Mutating a minibinder against a Persicobacter protein

The target is an isochorismatase-like domain-containing protein from Persicobacter, and the sequence used may cover only one domain of it. Its binding site is made of helical segments and loops, with both nonpolar and charged side chains.

Target sequence: MCSIKLVAQESALLVIDVQSNFLREDSPMHVELSSISTFFEGINGLEYQFSQKDSTLVFYVVNEWHAPIKNWMTGNVSKAGEAGVELDDRLLLCSDQLYSKSKGDALSNSALKEALMERQIEQVVVVGLFAEGCVRKTVKSLVRHGYKVIVPSSAIASKNEKKKEKALRQLEAHSPFVKVIWE

Starting binder, 92 residues: QEEEDDDRERALRFLFAILLRIRILFRRSDDFPYDALDIFDELDTIFDAFYEDAKSGNGRAARPSEKKLLKILRKFEKKFRRENKDDDDDED

This is the structural model for those sequences.
């Protein structure tokens, strides 16, 4: 009998920027396309696990820019109100906890920050994209705010595998409170 | 008064030249520098300040100097060249 220890510690799943435009070939700013299948397998597995326990512990974050220079530079890839800025429909979307941000750090959204505090979250599982971008900034911010952070590498996407590995190794070295699960 | 308007026009044209240069470099990159997004935020802040200054009629105090704009361009070019290296020069 393989028993999984029931952990009294509250963990949350934080799904960062898994938006249609970052996940398709005809976007000016997309992840490595060959990684997408494995990426969604990893995220969907975690979504299912958390939904079996308590789906209200799953938090979705979307990046939306309102700044005209930034949107012009990036071809509106993340422009608020545009098509393709929505959460990708390959997500299970097991919760209605959705938070918008315009900065790299997801905790720049004060409602998300407060929701994690009110739930007495001690550990955050971070998944999504980009490893070298918003994921990296958010993990560093979570550590600064006293959270333990787990980063399952199979549920993280990046421009290419080299950038992903570099970003995750830097996070692992940055703090003993960050645990990267390699696979 | 007309000299202030001419100076504002020249500063605006220089700003757009810098913006266009940066956009060309960003859009041509096969391996775009993600950290360059912070520079775009800085440019939006400068543009907002310039626009508000022009709208209020209160001239030179909010306008970026050519030196400041060139510094931003150099900062962007530095990040562009080092996107595939360590971020040890990243001051964020």
């Amino acid at each position: 009998m393989c028993s999984i220890k029931l952990v009294a510690q509250e963990s949350a799943l934080l799904v960062i920027d898994v938006q249609s435009n970052f996940l398709r070939e005809d976007s000016p700013m997309h992840v490595e396309l060959s990684s997408i299948s494995t990426f969604f397998e990893g995220i969907n597995g975690l979504e299912y696990q958390f939904s079996q326990k308590d789906s209200t512990l799953v938090f979705y974050v979307v990046n939306e820019w309102h700044a005209p220079i930034k949107n012009w530079m990036t071809g509106n890839v993340s422009k608020a109100g545009e098509a393709g800025v929505e959460l990708d429909d390959r997500l299970l979307l097991c919760s209605d906890q959705l938070y918008s941000k315009s900065k790299g750090d997801a905790l720049s959204n004060s409602a998300l920050k407060e929701a994690l505090m009110e739930r007495q979250i001690e550990q955050v599982v971070v998944v999504g994209l980009f490893a070298e971008g918003c994921v990296r900034k958010t993990v560093k911010s979570l550590v600064r705010h006293g959270y333990k952070v787990i980063v399952p590498s199979s549920a993280i996407a990046s421009k290419n595998e080299k950038k992903k590995e570099k970003a995750l190794r830097q996070l692992e070295a940055h703090s003993p409170f960050v645990k990267v699960i390699w696979e | 008064q007309e000299e202030e308007d001419d100076d504002r026009e020249r500063a605006l044209r220089f700003l757009f030249a810098i913006l266009l240069r940066i956009r060309i470099l960003f859009r041509r990159s096969d391996d775009f520098p993600y950290d360059a997004l912070d520079i775009f935020d800085e440019l939006d802040t400068i543009f907002d300040a310039f626009y508000e200054d022009a709208k209020s009629g209160n001239g030179r105090a909010a306008r970026p100097s050519e030196k400041k704009l060139l510094k931003i361009l150099r900062k962007f070019e530095k990040k562009f060249r080092r996107e595939n290296k360590d971020d040890d020069d990243d001051e964020d």

All structures and binding effects here are computed, with designs judged by a model's score for the interface, and nothing is measured. Each variant adds mutations to the incumbent, the best binder so far, and is compared with it.

1. What does L19M/R23V/D87T do to the starting binder? The variant ranks far worse. In the binder's first helix, M19 keeps target I69 but loses M73, while V23 still rests on target W72 and M73 but lacks arginine's hydrogen bond to the W72 backbone. Binder I22 and F26 also lose contacts, and loop position 87 has no steady partner. The loosened grip of this helix probably explains the drop.

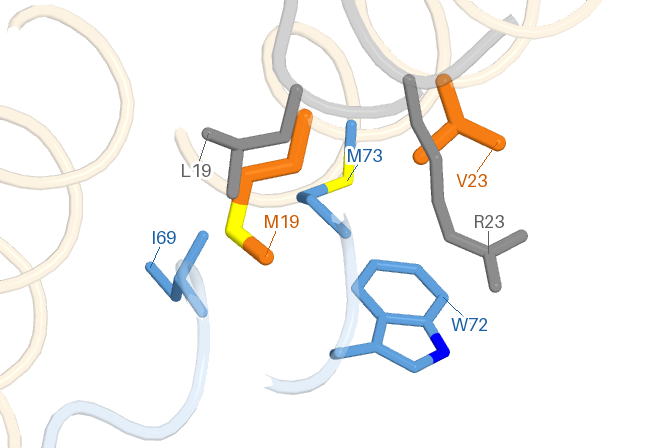
R23V and L19M beside target I69, W72 and M73, with old side chains gray, new ones orange and target residues blue. Throughout, dashed lines are the polar contacts of just the one model drawn; a bond that most other predictions lack is treated as absent in the text.

2. How does Y34F/L37I/D44T fare in the second helix? It is far inferior by the score, and the model cannot place it with confidence. Originally, Y34 hydrogen-bonds to the backbone of target C134, L37 lies against target W65 and K70, and D44 hydrogen-bonds to the backbone of target I69 and K70. Threonine may be a poor substitute for that carboxylate, but the three effects cannot be separated.

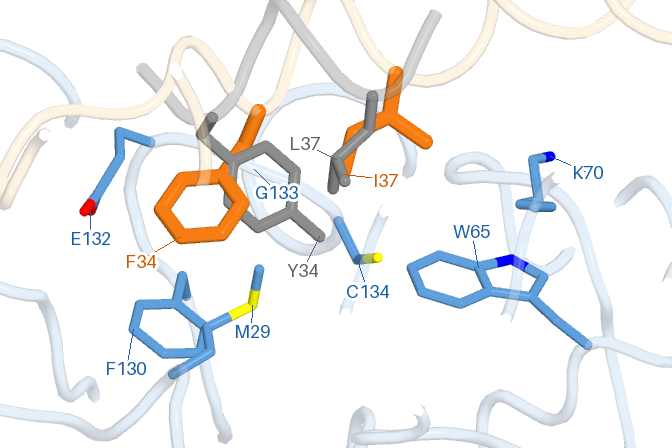
Y34F and L37I, with target M29, W65, K70, F130 and C134.

3. What follows from L25I/L37F? The ranking is essentially unchanged, so the incumbent stays. Position 25 has no steady contact either way. F37 keeps target W65 and exchanges K70 for M29 and T74, apparently an even trade.

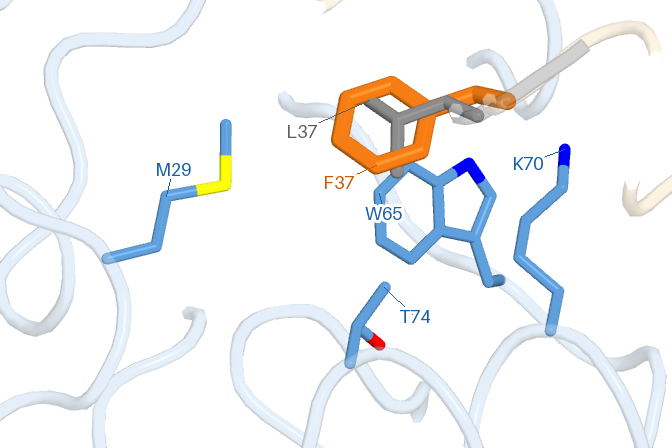
L37F among target M29, W65, K70 and T74.

4. What is the effect of Y34F/D38P/E91N? It is expected to enhance affinity, and the variant becomes the incumbent. Without the hydroxyl, F34 loses the bond to target C134, yet keeps M29, F130 and G133 and adds E132. P38 gives up a salt bridge to target K137, and position 91 has no steady contact. Both polar links seem dispensable here, though no single mutation can take the credit.

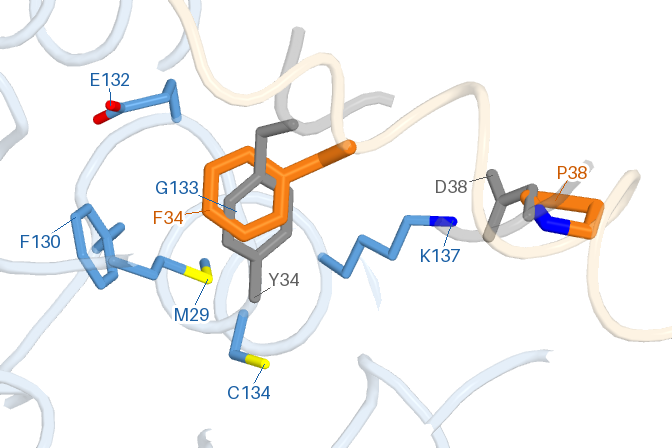
Y34F and D38P, with target M29, F130, E132, G133, C134 and K137.

5. How does I22P/F34Q compare with this new incumbent? It is less likely to bind, by the model. P22 only grazes target M73, and polar Q34 loses target M29. Binder L19 leaves target I69 and M73 as binder L12, L15 and F16 pick up contacts with target P68 or I69. That shift suggests proline disturbs the first helix.

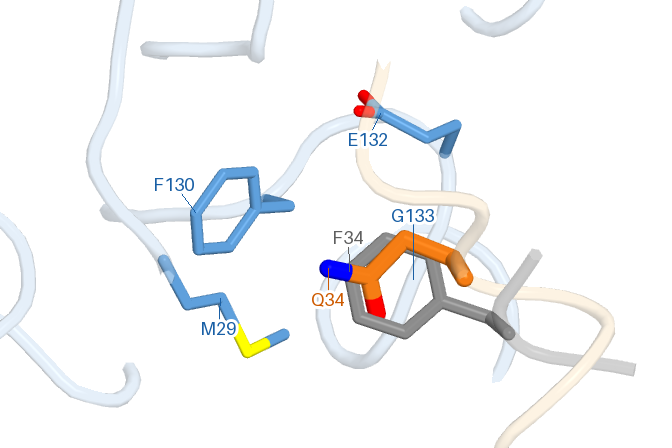
F34Q next to target M29, F130, E132 and G133.

6. What happens with L37D/D44Y? The variant ranks far worse, and its docking is uncertain. A charge replaces the leucine that lies against target W65, and a bulky ring replaces the aspartate bonded to the backbone of target I69 and K70. Either could plausibly upset the fit.

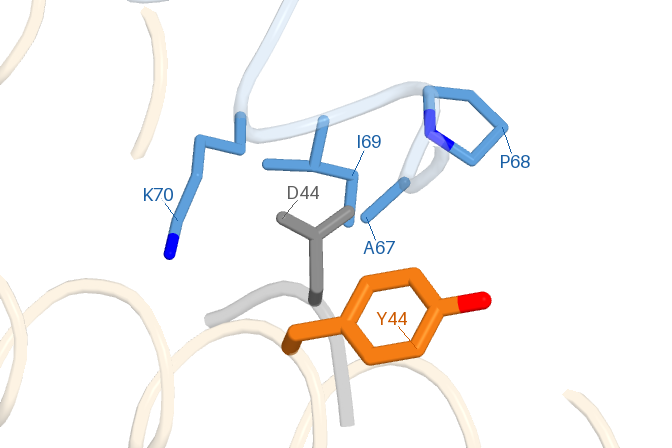
D44Y by target A67, P68, I69 and K70.

7. And L20V/L37W? The pair is predicted to destabilize the complex. The shorter V20 hardly reaches target W72, which L20 rests against. W37 meets the same target residues as leucine, W65 and K70, so its bulk brings no new partner. Lost packing or crowding could be responsible.

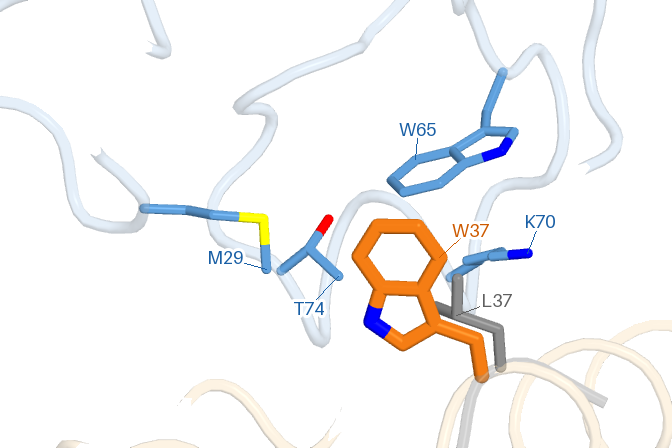
L37W with target M29, W65, K70 and T74.

8. Where does D31N/F34L stand? It is superior by the score and takes over as the incumbent. In the binder's loop, N31 loses the salt bridge to target K163, and L34 keeps target F130, E132 and G133 but releases M29. The gains come nearby: binder F26 moves from target M73 to M29, and binder F32 adds target F130 and a backbone hydrogen bond to target K159. A smaller residue at 34, a neutral one at 31, or both may let the loop settle more closely.

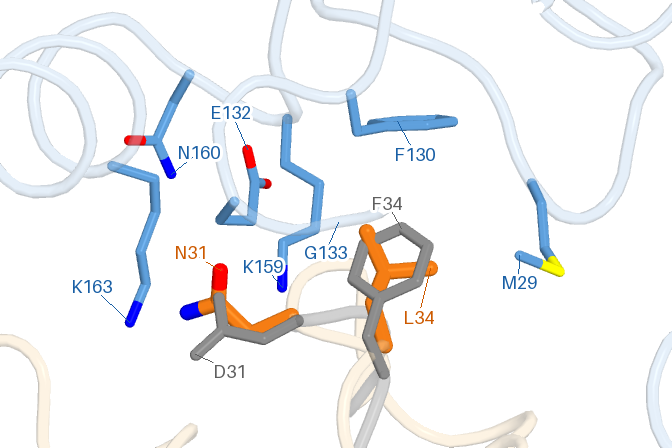
F34L and D31N, with target M29, F130, E132, G133, K159, N160 and K163.

9. What does L34F/L37F do on this background? It is expected to reduce affinity. Both rings reach target M29, and F37 leaves target K70. Target K159 loses its hydrogen bond to the F32 backbone and its salt bridge to binder E83, gaining a bond to the backbone of binder D30. The extra bulk may displace the loop.

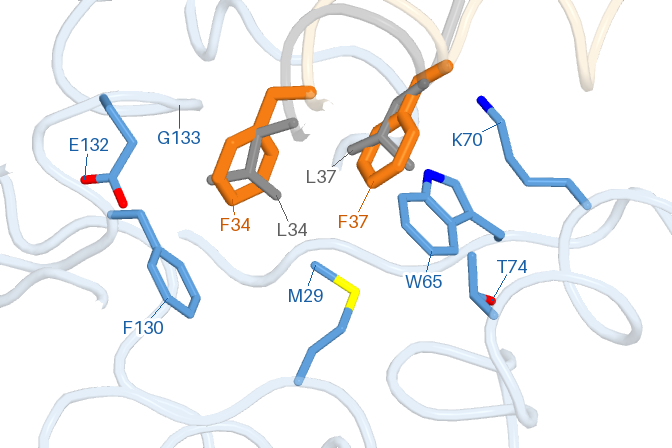
L34F and L37F near target M29, W65, K70 and F130.

10. What about R23K/L34F/L37F? This variant is far inferior by the score. K23 keeps arginine's contacts, including the bond to the target W72 backbone. F34 reaches target M29, F37 touches only target W65, and binder F32 and E83 again lose their polar links to target K159. The larger drop than in variant 9 points to R23K, although the contacts at 23 do not show why.

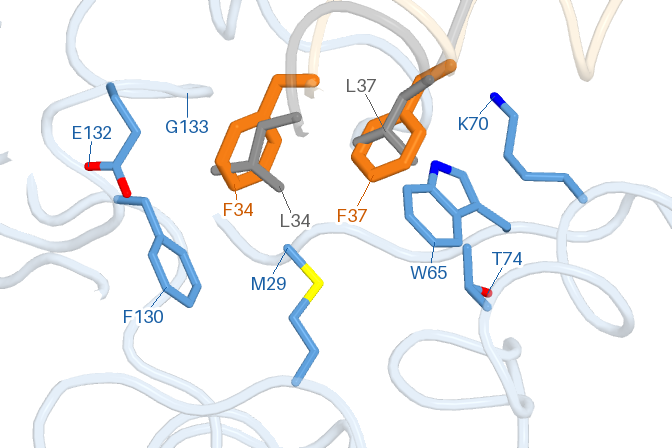
L34F and L37F beside target M29, W65, T74 and F130.

11. How does R23K/L37F/F47Y perform? It ranks worse than the incumbent. K23 keeps its backbone bond to target W72, F37 adds target M29 and T74, and Y47 adds target P68 to I69. Binder F40 loses target T74, perhaps displaced by F37. Touching more of the target does not ensure a better rank.

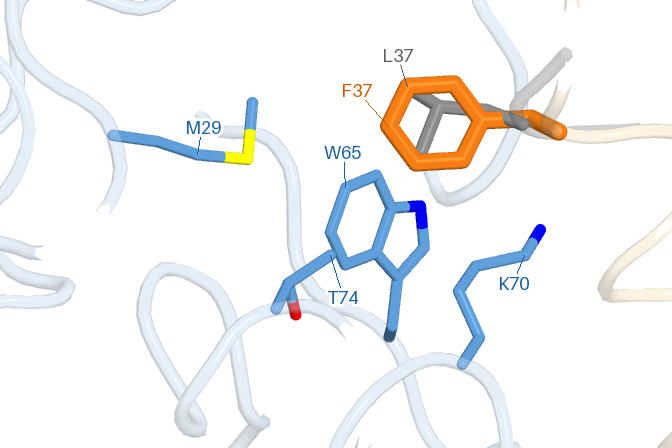
L37F surrounded by target M29, W65, K70 and T74.

12. What comes of R23K/L34F/F47Y? By the model, binding becomes less likely. Y47 again reaches target P68 and F34 reaches target M29, but this time K23 loses the hydrogen bond to target W72. Binder F32 and E83 lose their polar links to target K159 even with L37 intact, which suggests that the ring at 34 can disturb them.

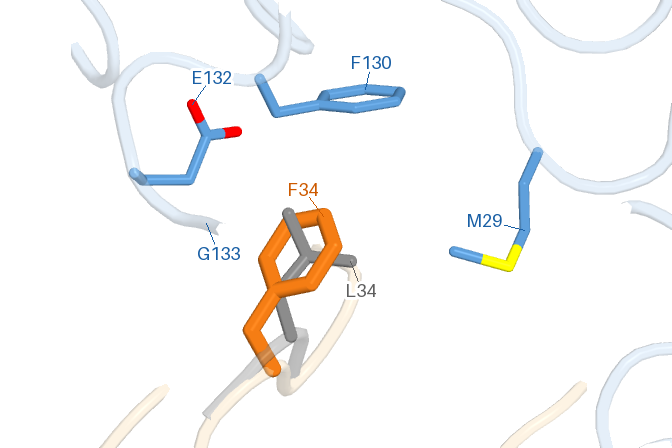
L34F against target M29, F130, E132 and G133.

13. What does L20E/L34F bring? The complex is predicted to be destabilized. E20 only brushes target W72, as L20 does in this incumbent. F34 takes up target M29 while binder F26 returns to target M73, and binder F32 loses target F130 and its bond to K159. This largely undoes the rearrangement in variant 8, a likely reason for the decline.

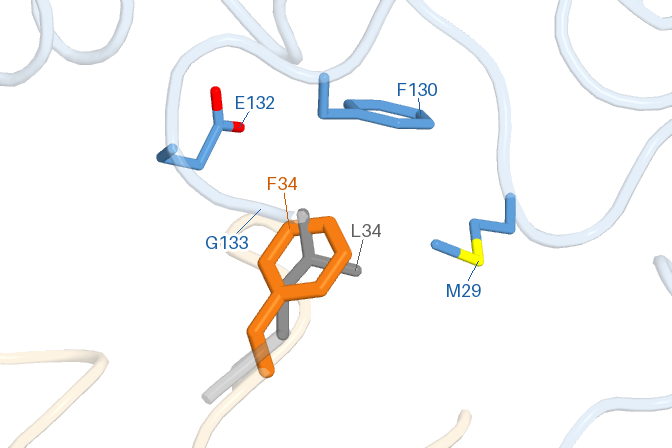
L34F with target M29, F130, E132 and G133.

14. How is I22E/R23N/D41Y rated? It is far less likely to bind, by the model, which finds no reliable binding position. The mutations put a charge where I22 meets target M73, shorten the side chain bonded to target W72, and remove the salt bridge from D41 to target K70. Any of these could contribute.

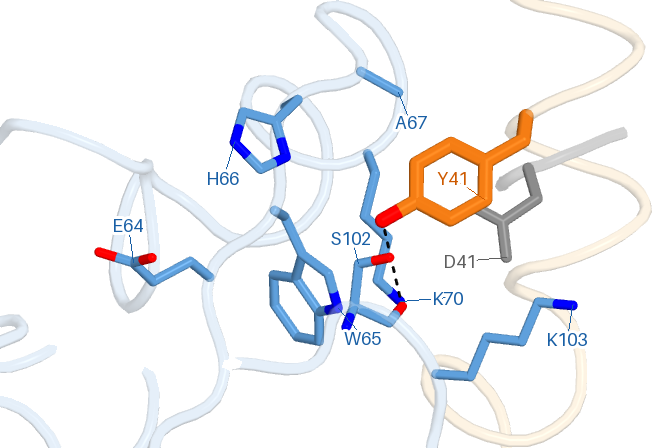
D41Y near target W65, H66, A67 and K70.

15. Where does L20E/L37F fall? It is inferior by the score. Position 20 stays marginal at target W72, F37 trades target K70 for M29 and T74, and binder L34 gains target K159. A similar trade at 37 accompanies no change in variant 3, so the glutamate or the different background may matter. The contacts do not settle it.

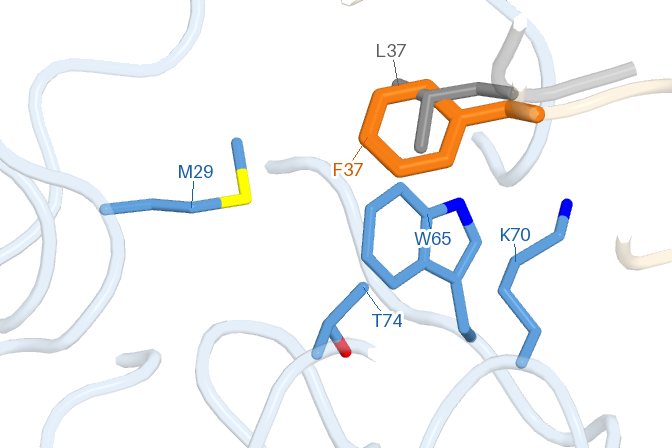
L37F beside target M29, W65, K70 and T74.

16. What is the result of R23K/L37F? A large reduction in affinity is expected. K23 keeps arginine's contacts, and F37 again swaps target K70 for M29 and T74. Binder F32 and E83 lose their polar links to target K159, and E83 also loses a backbone bond to target K163, losses that may explain the fall. Variant 11 differs only by F47Y and drops less, so that tyrosine seems to soften the effect.

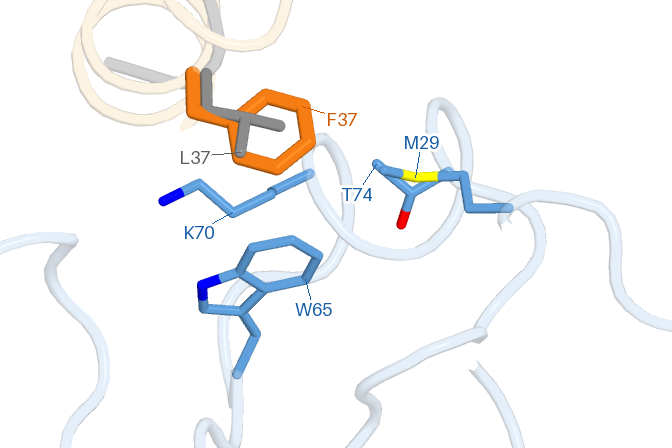
L37F and the nearby target residues M29, W65, K70 and T74.

17. What does R23I/F32M/D44F do? It ranks far worse, with no dependable model of the complex. Nonpolar side chains at 23 and 44 cannot supply the hydrogen bonds to the backbone of target W72, I69 and K70. M32 also replaces the ring lying against target M29, F130 and K159. Several likely anchors change at once, so their shares are unknown.

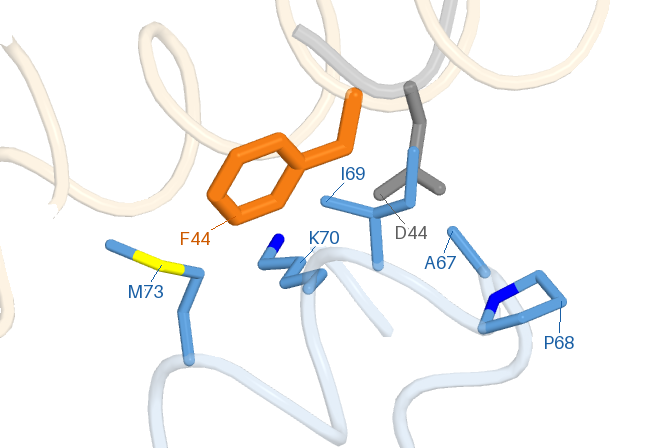
D44F alongside target A67, P68, I69, K70 and M73.

The best design overall is variant 8, which carries D31N/Y34L/D38P/E91N relative to the start and ranks far better than it, with a confidently predicted interface.

Final binder: QEEEDDDRERALRFLFAILLRIRILFRRSDNFPLDALPIFDELDTIFDAFYEDAKSGNGRAARPSEKKLLKILRKFEKKFRRENKDDDDDND

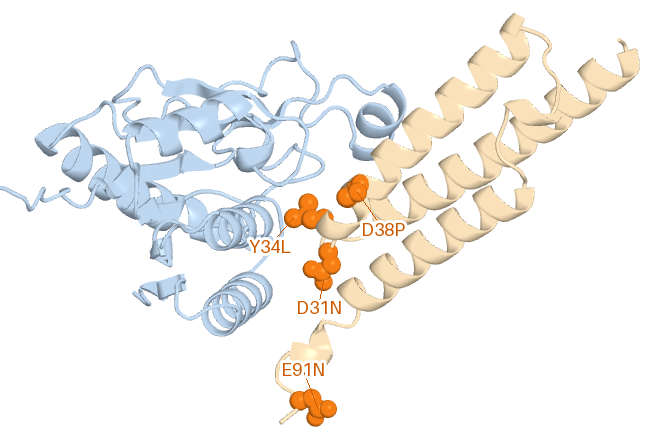
The whole final complex, with the target pale blue, the binder pale orange and side chains that differ from the start as orange spheres.

The predictions favor a binder that covers target I69, W72, M73 and T74 with nonpolar side chains, here L19, I22, F26, F40 and F47. Within that patch they favor arginine at 23 and aspartate at 44 to bond to the target backbone, and aspartate at 41 to pair with target K70. Every variant replacing one of these three ranks worse, though always with other mutations present.

Around target M29 and F130, the predictions favor moderate size: leucine at 34, with the rings of binder F26 and F32 covering target M29. The F32 backbone bonds to target K159, and binder E83 pairs with target K159 and K163. Leucine also suits 37, against target W65 and K70, where no variant with a larger ring improves the rank. The acids at 31 and 38 appear unnecessary. The modelled results argue against proline or charge at 22, charge at 37, bulky rings at 44, and added bulk that gains contacts while loosening the links to target K159.